Substitutions in an antibody Fv against Cystatin A

The target was Cystatin A: MIPGGLTDAKPATPEIQEMVNKFKTQLEEETNENYEEFEAVEYKTQVVAGINYYVKVRVGEDRYIHMKIFKPLPGQNQDLVLSGYQIDKSKNDELIGFQ

The starting heavy chain (HC) and light chain (LC), each numbered sequentially, were: VH: EVQLVESGGGLVQPGGSLRLSCAASGFLFDKAYMNWVRQAPGKGLEWVGEIRPKADGYTTHYAESVKGRFTISRDDSKNSLYLQMNSLKTEDTAVYYCARISRFIAVHRDGPPPSIPWGQGTTVTVSS VL: DIVMTQTPLSLSVTPGQPASISCKSSQSLLYYNGSNALNWVLQKPGQSPQRLIYEASRRDSGVPDRFSGSGSGTDFTLKISRVEAEDVGVYYCMQIRGDITFGQGTKLEIK

The predicted pose of the binder on its target:
Amino acid sequence: MIPGGLTDAKPATPEIQEMVNKFKTQLEEETNENYEEFEAVEYKTQVVAGINYYVKVRVGEDRYIHMKIFKPLPGQNQDLVLSGYQIDKSKNDELIGFQ
Amino acid sequence: EVQLVESGGGLVQPGGSLRLSCAASGFLFDKAYMNWVRQAPGKGLEWVGEIRPKADGYTTHYAESVKGRFTISRDDSKNSLYLQMNSLKTEDTAVYYCARISRFIAVHRDGPPPSIPWGQGTTVTVSS
Amino acid sequence: DIVMTQTPLSLSVTPGQPASISCKSSQSLLYYNGSNALNWVLQKPGQSPQRLIYEASRRDSGVPDRFSGSGSGTDFTLKISRVEAEDVGVYYCMQIRGDITFGQGTKLEIK
Repeated sequence: MIPGGLTDAKPATPEIQEMVNKFKTQLEEETNENYEEFEAVEYKTQVVAGINYYVKVRVGEDRYIHMKIFKPLPGQNQDLVLSGYQIDKSKNDELIGFQ
Repeated sequence: EVQLVESGGGLVQPGGSLRLSCAASGFLFDKAYMNWVRQAPGKGLEWVGEIRPKADGYTTHYAESVKGRFTISRDDSKNSLYLQMNSLKTEDTAVYYCARISRFIAVHRDGPPPSIPWGQGTTVTVSS
Repeated sequence: DIVMTQTPLSLSVTPGQPASISCKSSQSLLYYNGSNALNWVLQKPGQSPQRLIYEASRRDSGVPDRFSGSGSGTDFTLKISRVEAEDVGVYYCMQIRGDITFGQGTKLEIK
């Protein structure tokens, strides 16, 4: 568990939305739910051997998912990896690190 | 409840064709990675191929032993998976299973991944 | 394709004794996130296969705690601490890193 080393929360950008969209179908299969709403609202980053993106995604009325997405260093396999997720989050639940 | 039911097996001569079907229920079929796996009599499991969901372009991949002869398709409106087998060989004799096999890998998750349902299988016999 | 090599191919075990099955892959199954793309599957006599272990070491729902998986990268082990009669069947390791491949299977029988 590594709390700390995360940036302050930033509003999601179109690039962050595009990032989470790449994993929407996989997450729907995993949680057995169709997400009619899937809006990235904010994110934090953490530098590792690459970058971890922790993204807060709105999926309904006061229903949020936190996603951890890893972006590898340039010059290697550059595919993003969905490392994990937490469901049943509320609007004010802070993005914190998780393994 | 999750169910997968295969059908369409039977006896066929070498060089012949068969079409297998798999009816699915109890999960989001249209989001699932669907697979065919076979087991020859007295032998181990052999992956035949996969078809990915619509979001991944319905992309298919096949084991080398069946490339060019077998075609996997799906109809998401009917929750159905298909295997078209052409130019059958005696080596294709097996029980054919329909399987949902998740490709999702996560370090942290809120519970185990969805169970991997396998059907009961349908028997294909290729013999003169 | 990733080749999965499973040993032994056959086990005959006295009830209550441990069993251990090895699985080696020709390529690493480790993802950057620290998870391994390796499942263990059991096919009991007359039944369809069922998943026992996912991500190399995690028990599926309803799987008794006498089953444990370990290993990482290319070397994996399934252990049964005390074999029971209902454990008979064929055990397969299965990788999902690339196009899916199985080990040859290990048939477990009771002496």

All structures and binding outcomes here were computational predictions, and none was measured.

1. With K to R at HC position 31, predicted affinity held steady. Neither version could be placed reliably on the target, so there were no contacts to compare. The starting design remained the parent sequence.

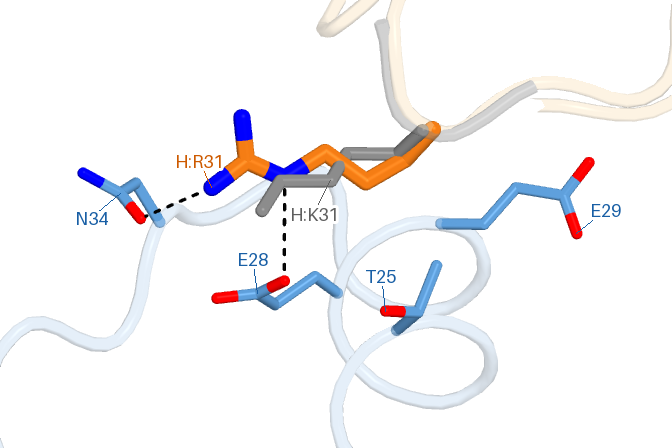
K to R at HC position 31 near target T25, E28, E29 and N34, with the old side chain gray, the new one orange and target residues blue. The close-ups each come from a single predicted structure, whose polar contacts are dashed; only those that persist from model to model count as bonds in the text.

2. The variant with D to Y at HC position 56 outperformed the parent sequence in predicted binding. A defined pose emerged, with this CDR-H2 tyrosine resting against target T25 and hydrogen bonding to the backbone of target K22. A ring tipped with a hydroxyl probably suited this helix better than a short, charged aspartate. The substitution was kept.

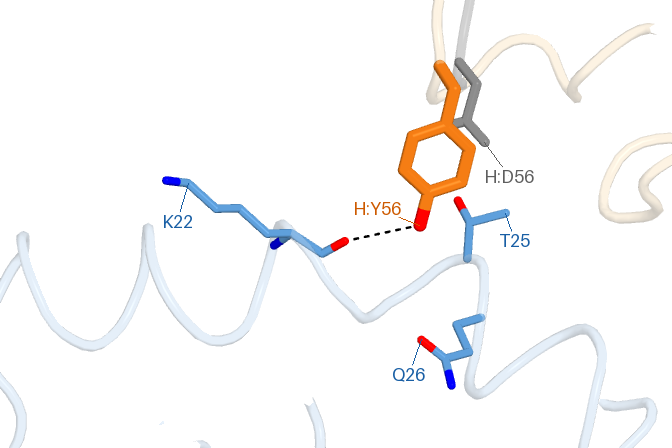
D to Y at HC position 56, with target K22, T25 and Q26.

3. For D to T at HC position 110 plus N to E at LC position 33, the computed call was stronger binding. In CDR-H3, HC D110 had hydrogen bonded to the backbone of target I87, whereas threonine nestled against that residue. In CDR-L1, LC N33 had only grazed target L82 and S83, while glutamate formed a salt bridge with target K68. Either the packing or the charge pairing could have helped, and both substitutions were carried forward.

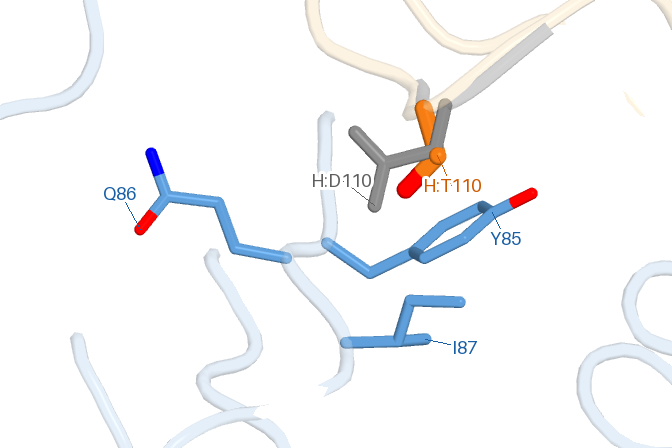
D to T at HC position 110, with target Y85, Q86 and I87.

4. When the binder carried G to I at HC position 111, modelled affinity stayed about level. Glycine had made no lasting contact, while isoleucine reached target T31 and Y85. However, HC R100 stopped packing against target E29, possibly offsetting the gain. The parent sequence was unchanged.

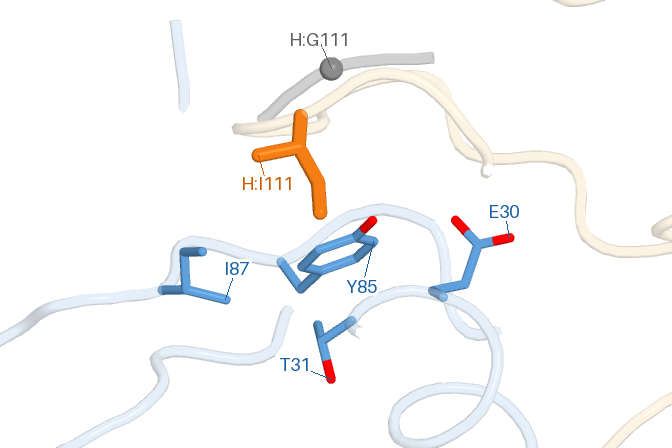
G to I at HC position 111, with target E30, T31, Y85 and I87.

5. A variant combining H to F at HC position 108, G to I at HC position 111 and A to Y at LC position 37 beat the parent sequence in predicted binding. HC F108 kept histidine's backbone hydrogen bond with target S83 and contact with Q99, but let go of Y85 and F98. HC I111 added nonpolar bulk against target E30 and Y85, while LC position 37 made no consistent contact either way. Nearby, HC F104 shifted from target E30 and L82 to T25 and E29, HC I105 gained a backbone hydrogen bond to target Q26, and HC K31 left target T25. CDR-H3 may have settled better against the helix, though no single substitution could be credited. All three were kept.

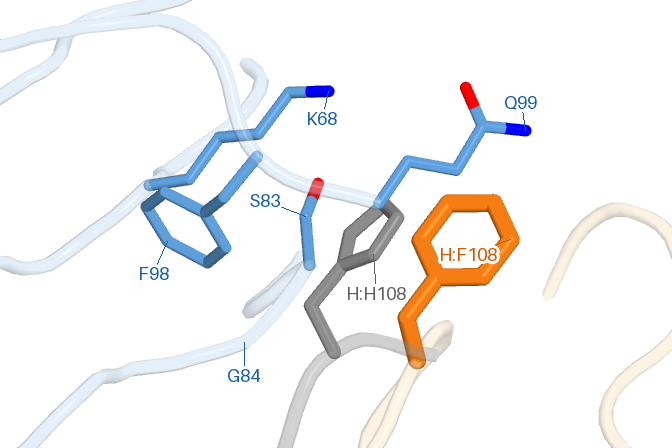
H to F at HC position 108, with target K68, S83, G84, F98 and Q99.

6. For R to K at LC position 97, the prediction was weaker binding. Neither side chain at this CDR-L3 position held a target contact. HC T110 and I111 gained packing against target Q86 and T31, respectively, which did not explain the decline. The variant was set aside.

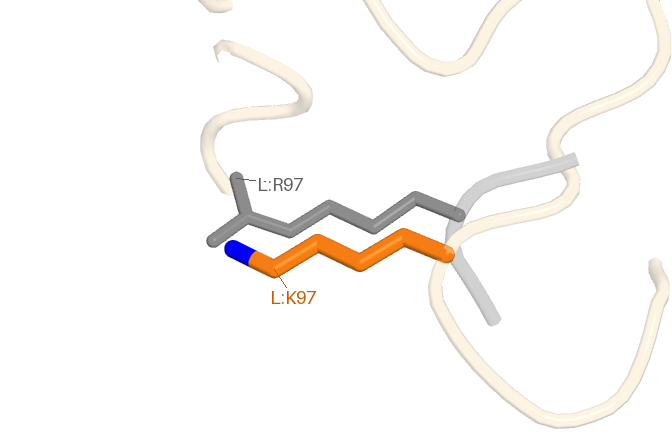
R to K at LC position 97, with no target residue close enough to draw.

7. With R to N at HC position 100, predicted affinity fell sharply. Arginine had formed a salt bridge with target E29 and a hydrogen bond to its backbone. Asparagine still hydrogen bonded to E29 but, being neutral, could not pair with its charge. That loss likely outweighed a new contact between HC F108 and target G84, and arginine stayed.

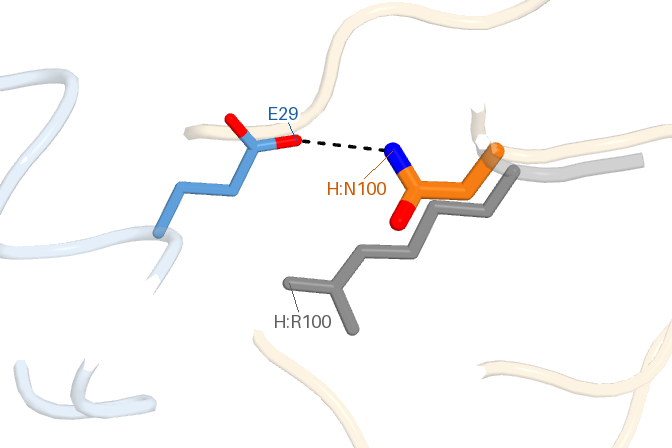
R to N at HC position 100, with target E29.

8. The variant with T to M at HC position 110 underperformed the parent sequence in modelled binding. Methionine lay against target Q86 and I87 but gave up threonine's hydrogen bond to the target Y85 backbone. Although HC K31 regained target T25, HC F104, I105 and A106 lost their respective contacts with target T25, Q26 and L82. The longer side chain may have displaced the loop. Threonine was retained.

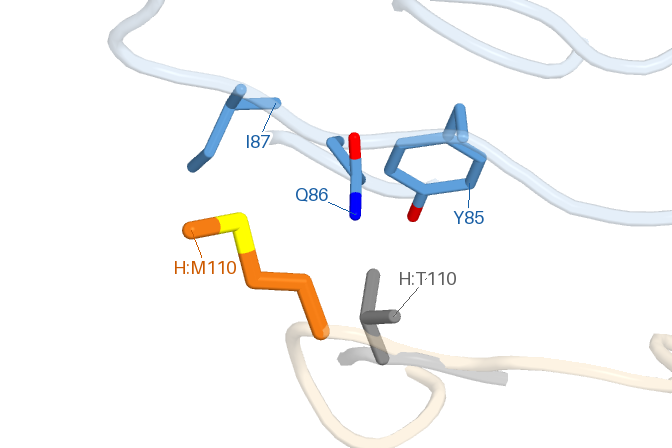
T to M at HC position 110, with target Y85, Q86 and I87.

9. For three HC substitutions, K to Y at position 31, R to K at position 100 and F to S at position 104, the computed call was far weaker binding. HC K31 and R100 had formed salt bridges with target E28 and E29, respectively, and HC F104 had covered target T25, Q26 and E29. Afterward, no reliable pose remained. Disturbing so much of the grip on this acidic helix was the likely cause, and none of the three was kept.

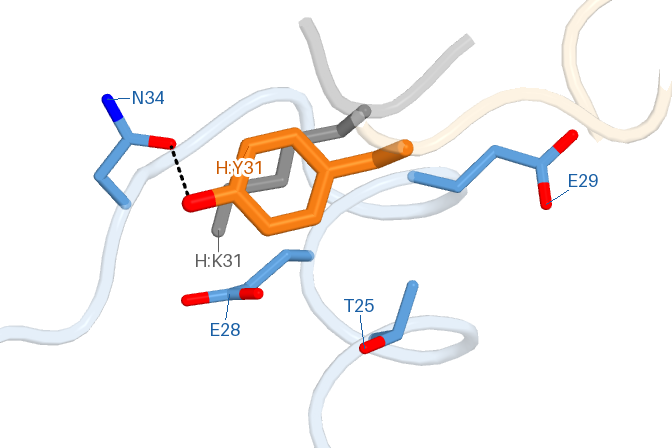
K to Y at HC position 31, with target T25, E28, E29 and N34.

10. When the LC carried N to S at position 36, I to T at position 96, R to K at position 97 and D to N at position 99, predicted affinity rose. None of these positions consistently touched the target, before or after. Instead, HC F108 and T110 gained backbone-to-backbone hydrogen bonds with target Y85, and HC R109 leaned against it. The earlier HC T110 bond and HC I111 contact with Y85 disappeared, as did backbone pairing between HC V107 and target L82. The LC may have helped indirectly by repositioning CDR-H3. All four substitutions were kept, including the lysine that had been unfavorable alone.

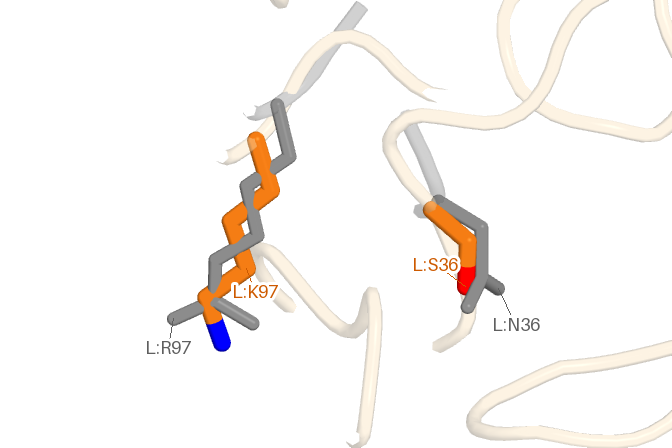
N to S at LC position 36 and R to K at LC position 97, with no target residue close enough to draw.

11. The variant with F to N at HC position 104 and T to I at HC position 110 roughly matched the parent sequence in predicted binding. Asparagine lost the ring's contact with target T25 but still met Q26 and hydrogen bonded to E29. Isoleucine touched target Q86 and F98, without threonine's hydrogen bonds to Y85 and I87. HC F108 and R109 also released target Y85, while HC V107 regained backbone pairing with target L82 and HC F108 pressed against target S83. The gains and losses apparently balanced, and the parent sequence stood.

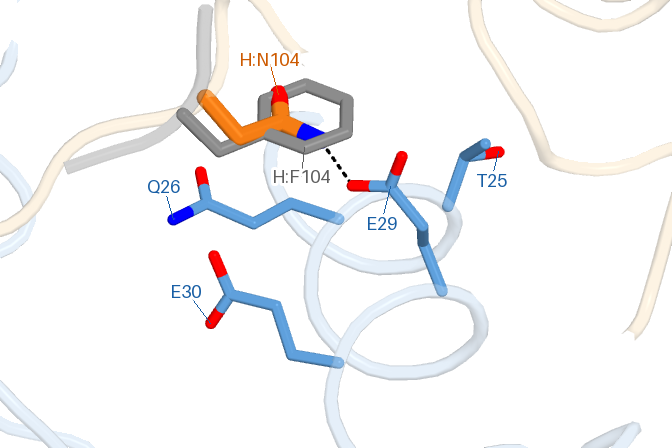
F to N at HC position 104, with target T25, Q26, E29 and E30.

12. For L to I at HC position 28, the prediction was much weaker binding. Both side chains sat against the target loop at N32, E33 and N34, and isoleucine even added a hydrogen bond from its backbone to N32. The contacts did not account for so large a drop. Leucine stayed in CDR-H1.

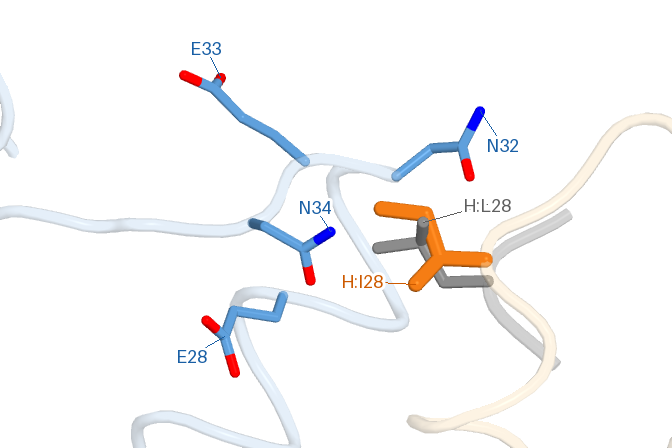
L to I at HC position 28, with target E28, N32, E33 and N34.

13. With A to N at HC position 32 and Y to M at LC position 31, modelled affinity dropped steeply. Asparagine made fuller contact with target E29 than alanine had. Methionine, however, only brushed target V81 and S83, whereas tyrosine had rested on V81 and hydrogen bonded to the L82 backbone. HC K31, I105 and A106 also lost their respective contacts with target E29, Q26 and L82. Losing the ring and hydroxyl was a plausible cause, but so was crowding at HC position 32. Neither substitution was kept.

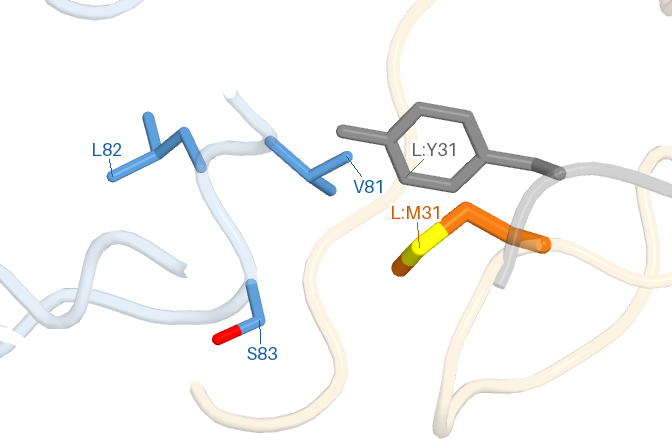
Y to M at LC position 31, with target V81, L82 and S83.

14. The variant with K to L at LC position 97 trailed the parent sequence in predicted binding. Neither residue engaged the target consistently, yet HC I105 lost its backbone hydrogen bond to target Q26 and HC A106 came away from target L82. This suggested an indirect effect on CDR-H3. Lysine was retained.

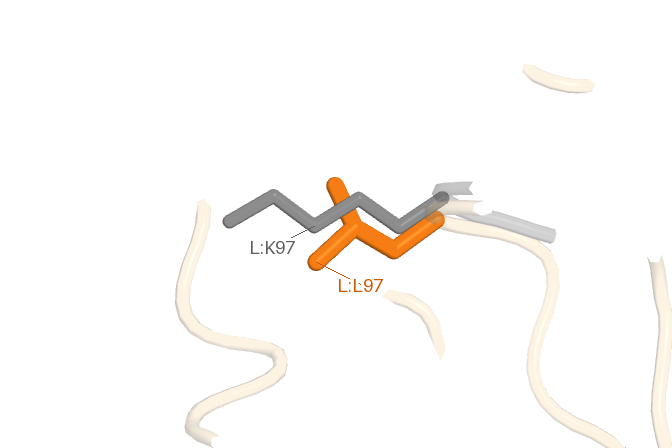
K to L at LC position 97, with no target residue close enough to draw.

15. For four HC substitutions, I to P at position 105, F to P at position 108, T to N at position 110 and I to G at position 111, the computed call was far weaker binding. HC P105 lost the hydrogen bond to target Q26, and HC P108 lost backbone pairing with target S83 while keeping Y85 and touching Q99. HC N110 preserved threonine's contacts, but HC G111 no longer reached target I87. HC V107 traded its backbone bond with target S83 for packing along the strand, HC A106 left target L82, and the HC R100 salt bridge with target E29 broke. Proline restricts the backbone and lacks an amide hydrogen, which may have disrupted the loop, though the substitutions were not tested separately. None was kept.

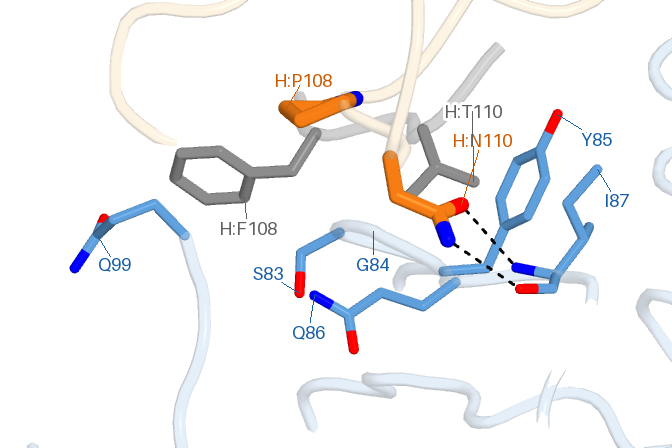
F to P at HC position 108 and T to N at HC position 110, with target S83, G84, Y85, Q86, I87 and Q99.

The best design was variant 10, which built on variants 2, 3 and 5 and was predicted to bind far better than the start: VH: EVQLVESGGGLVQPGGSLRLSCAASGFLFDKAYMNWVRQAPGKGLEWVGEIRPKAYGYTTHYAESVKGRFTISRDDSKNSLYLQMNSLKTEDTAVYYCARISRFIAVFRTIPPPSIPWGQGTTVTVSS VL: DIVMTQTPLSLSVTPGQPASISCKSSQSLLYYEGSSYLNWVLQKPGQSPQRLIYEASRRDSGVPDRFSGSGSGTDFTLKISRVEAEDVGVYYCMQTKGNITFGQGTKLEIK

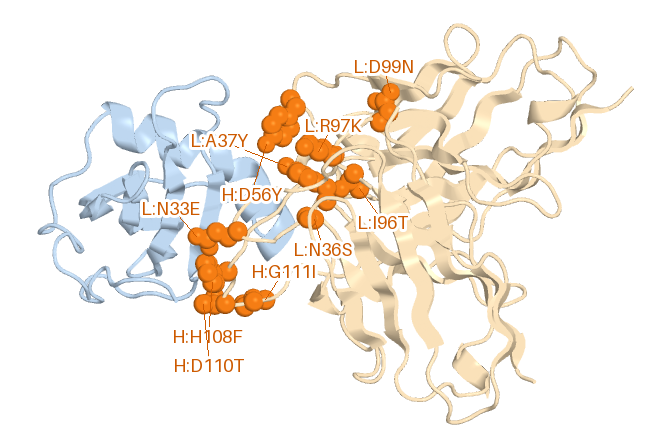
The final complex, with Cystatin A pale blue, the binder pale orange and side chains that differ from the start as orange spheres.

Overall, the predictions favored a binder that held both a helix and a strand of Cystatin A. At the acidic helix, that meant positive side chains, with HC K31, R100 and R109 paired with target E28, E29 and E30, respectively. Aromatic HC Y56 and F104 covered target T25, although asparagine at HC position 104 was tolerated in one combination. Leucine was strongly preferred to isoleucine at HC position 28, against the adjoining target loop.

Along the strand, the favored design paired the backbone of HC V107, F108 and T110 with target S83 and Y85. Nonpolar HC A106 and I111 met target L82 and I87, and the rings of LC Y31 and Y32 covered target V81. The predictions argued against asparagine at HC position 100, methionine at HC position 110, and combinations that removed LC Y31 or put proline into the hydrogen-bonding stretch of CDR-H3. They also favored judging LC substitutions in context, since positions with no lasting target contact moved predicted binding in both directions.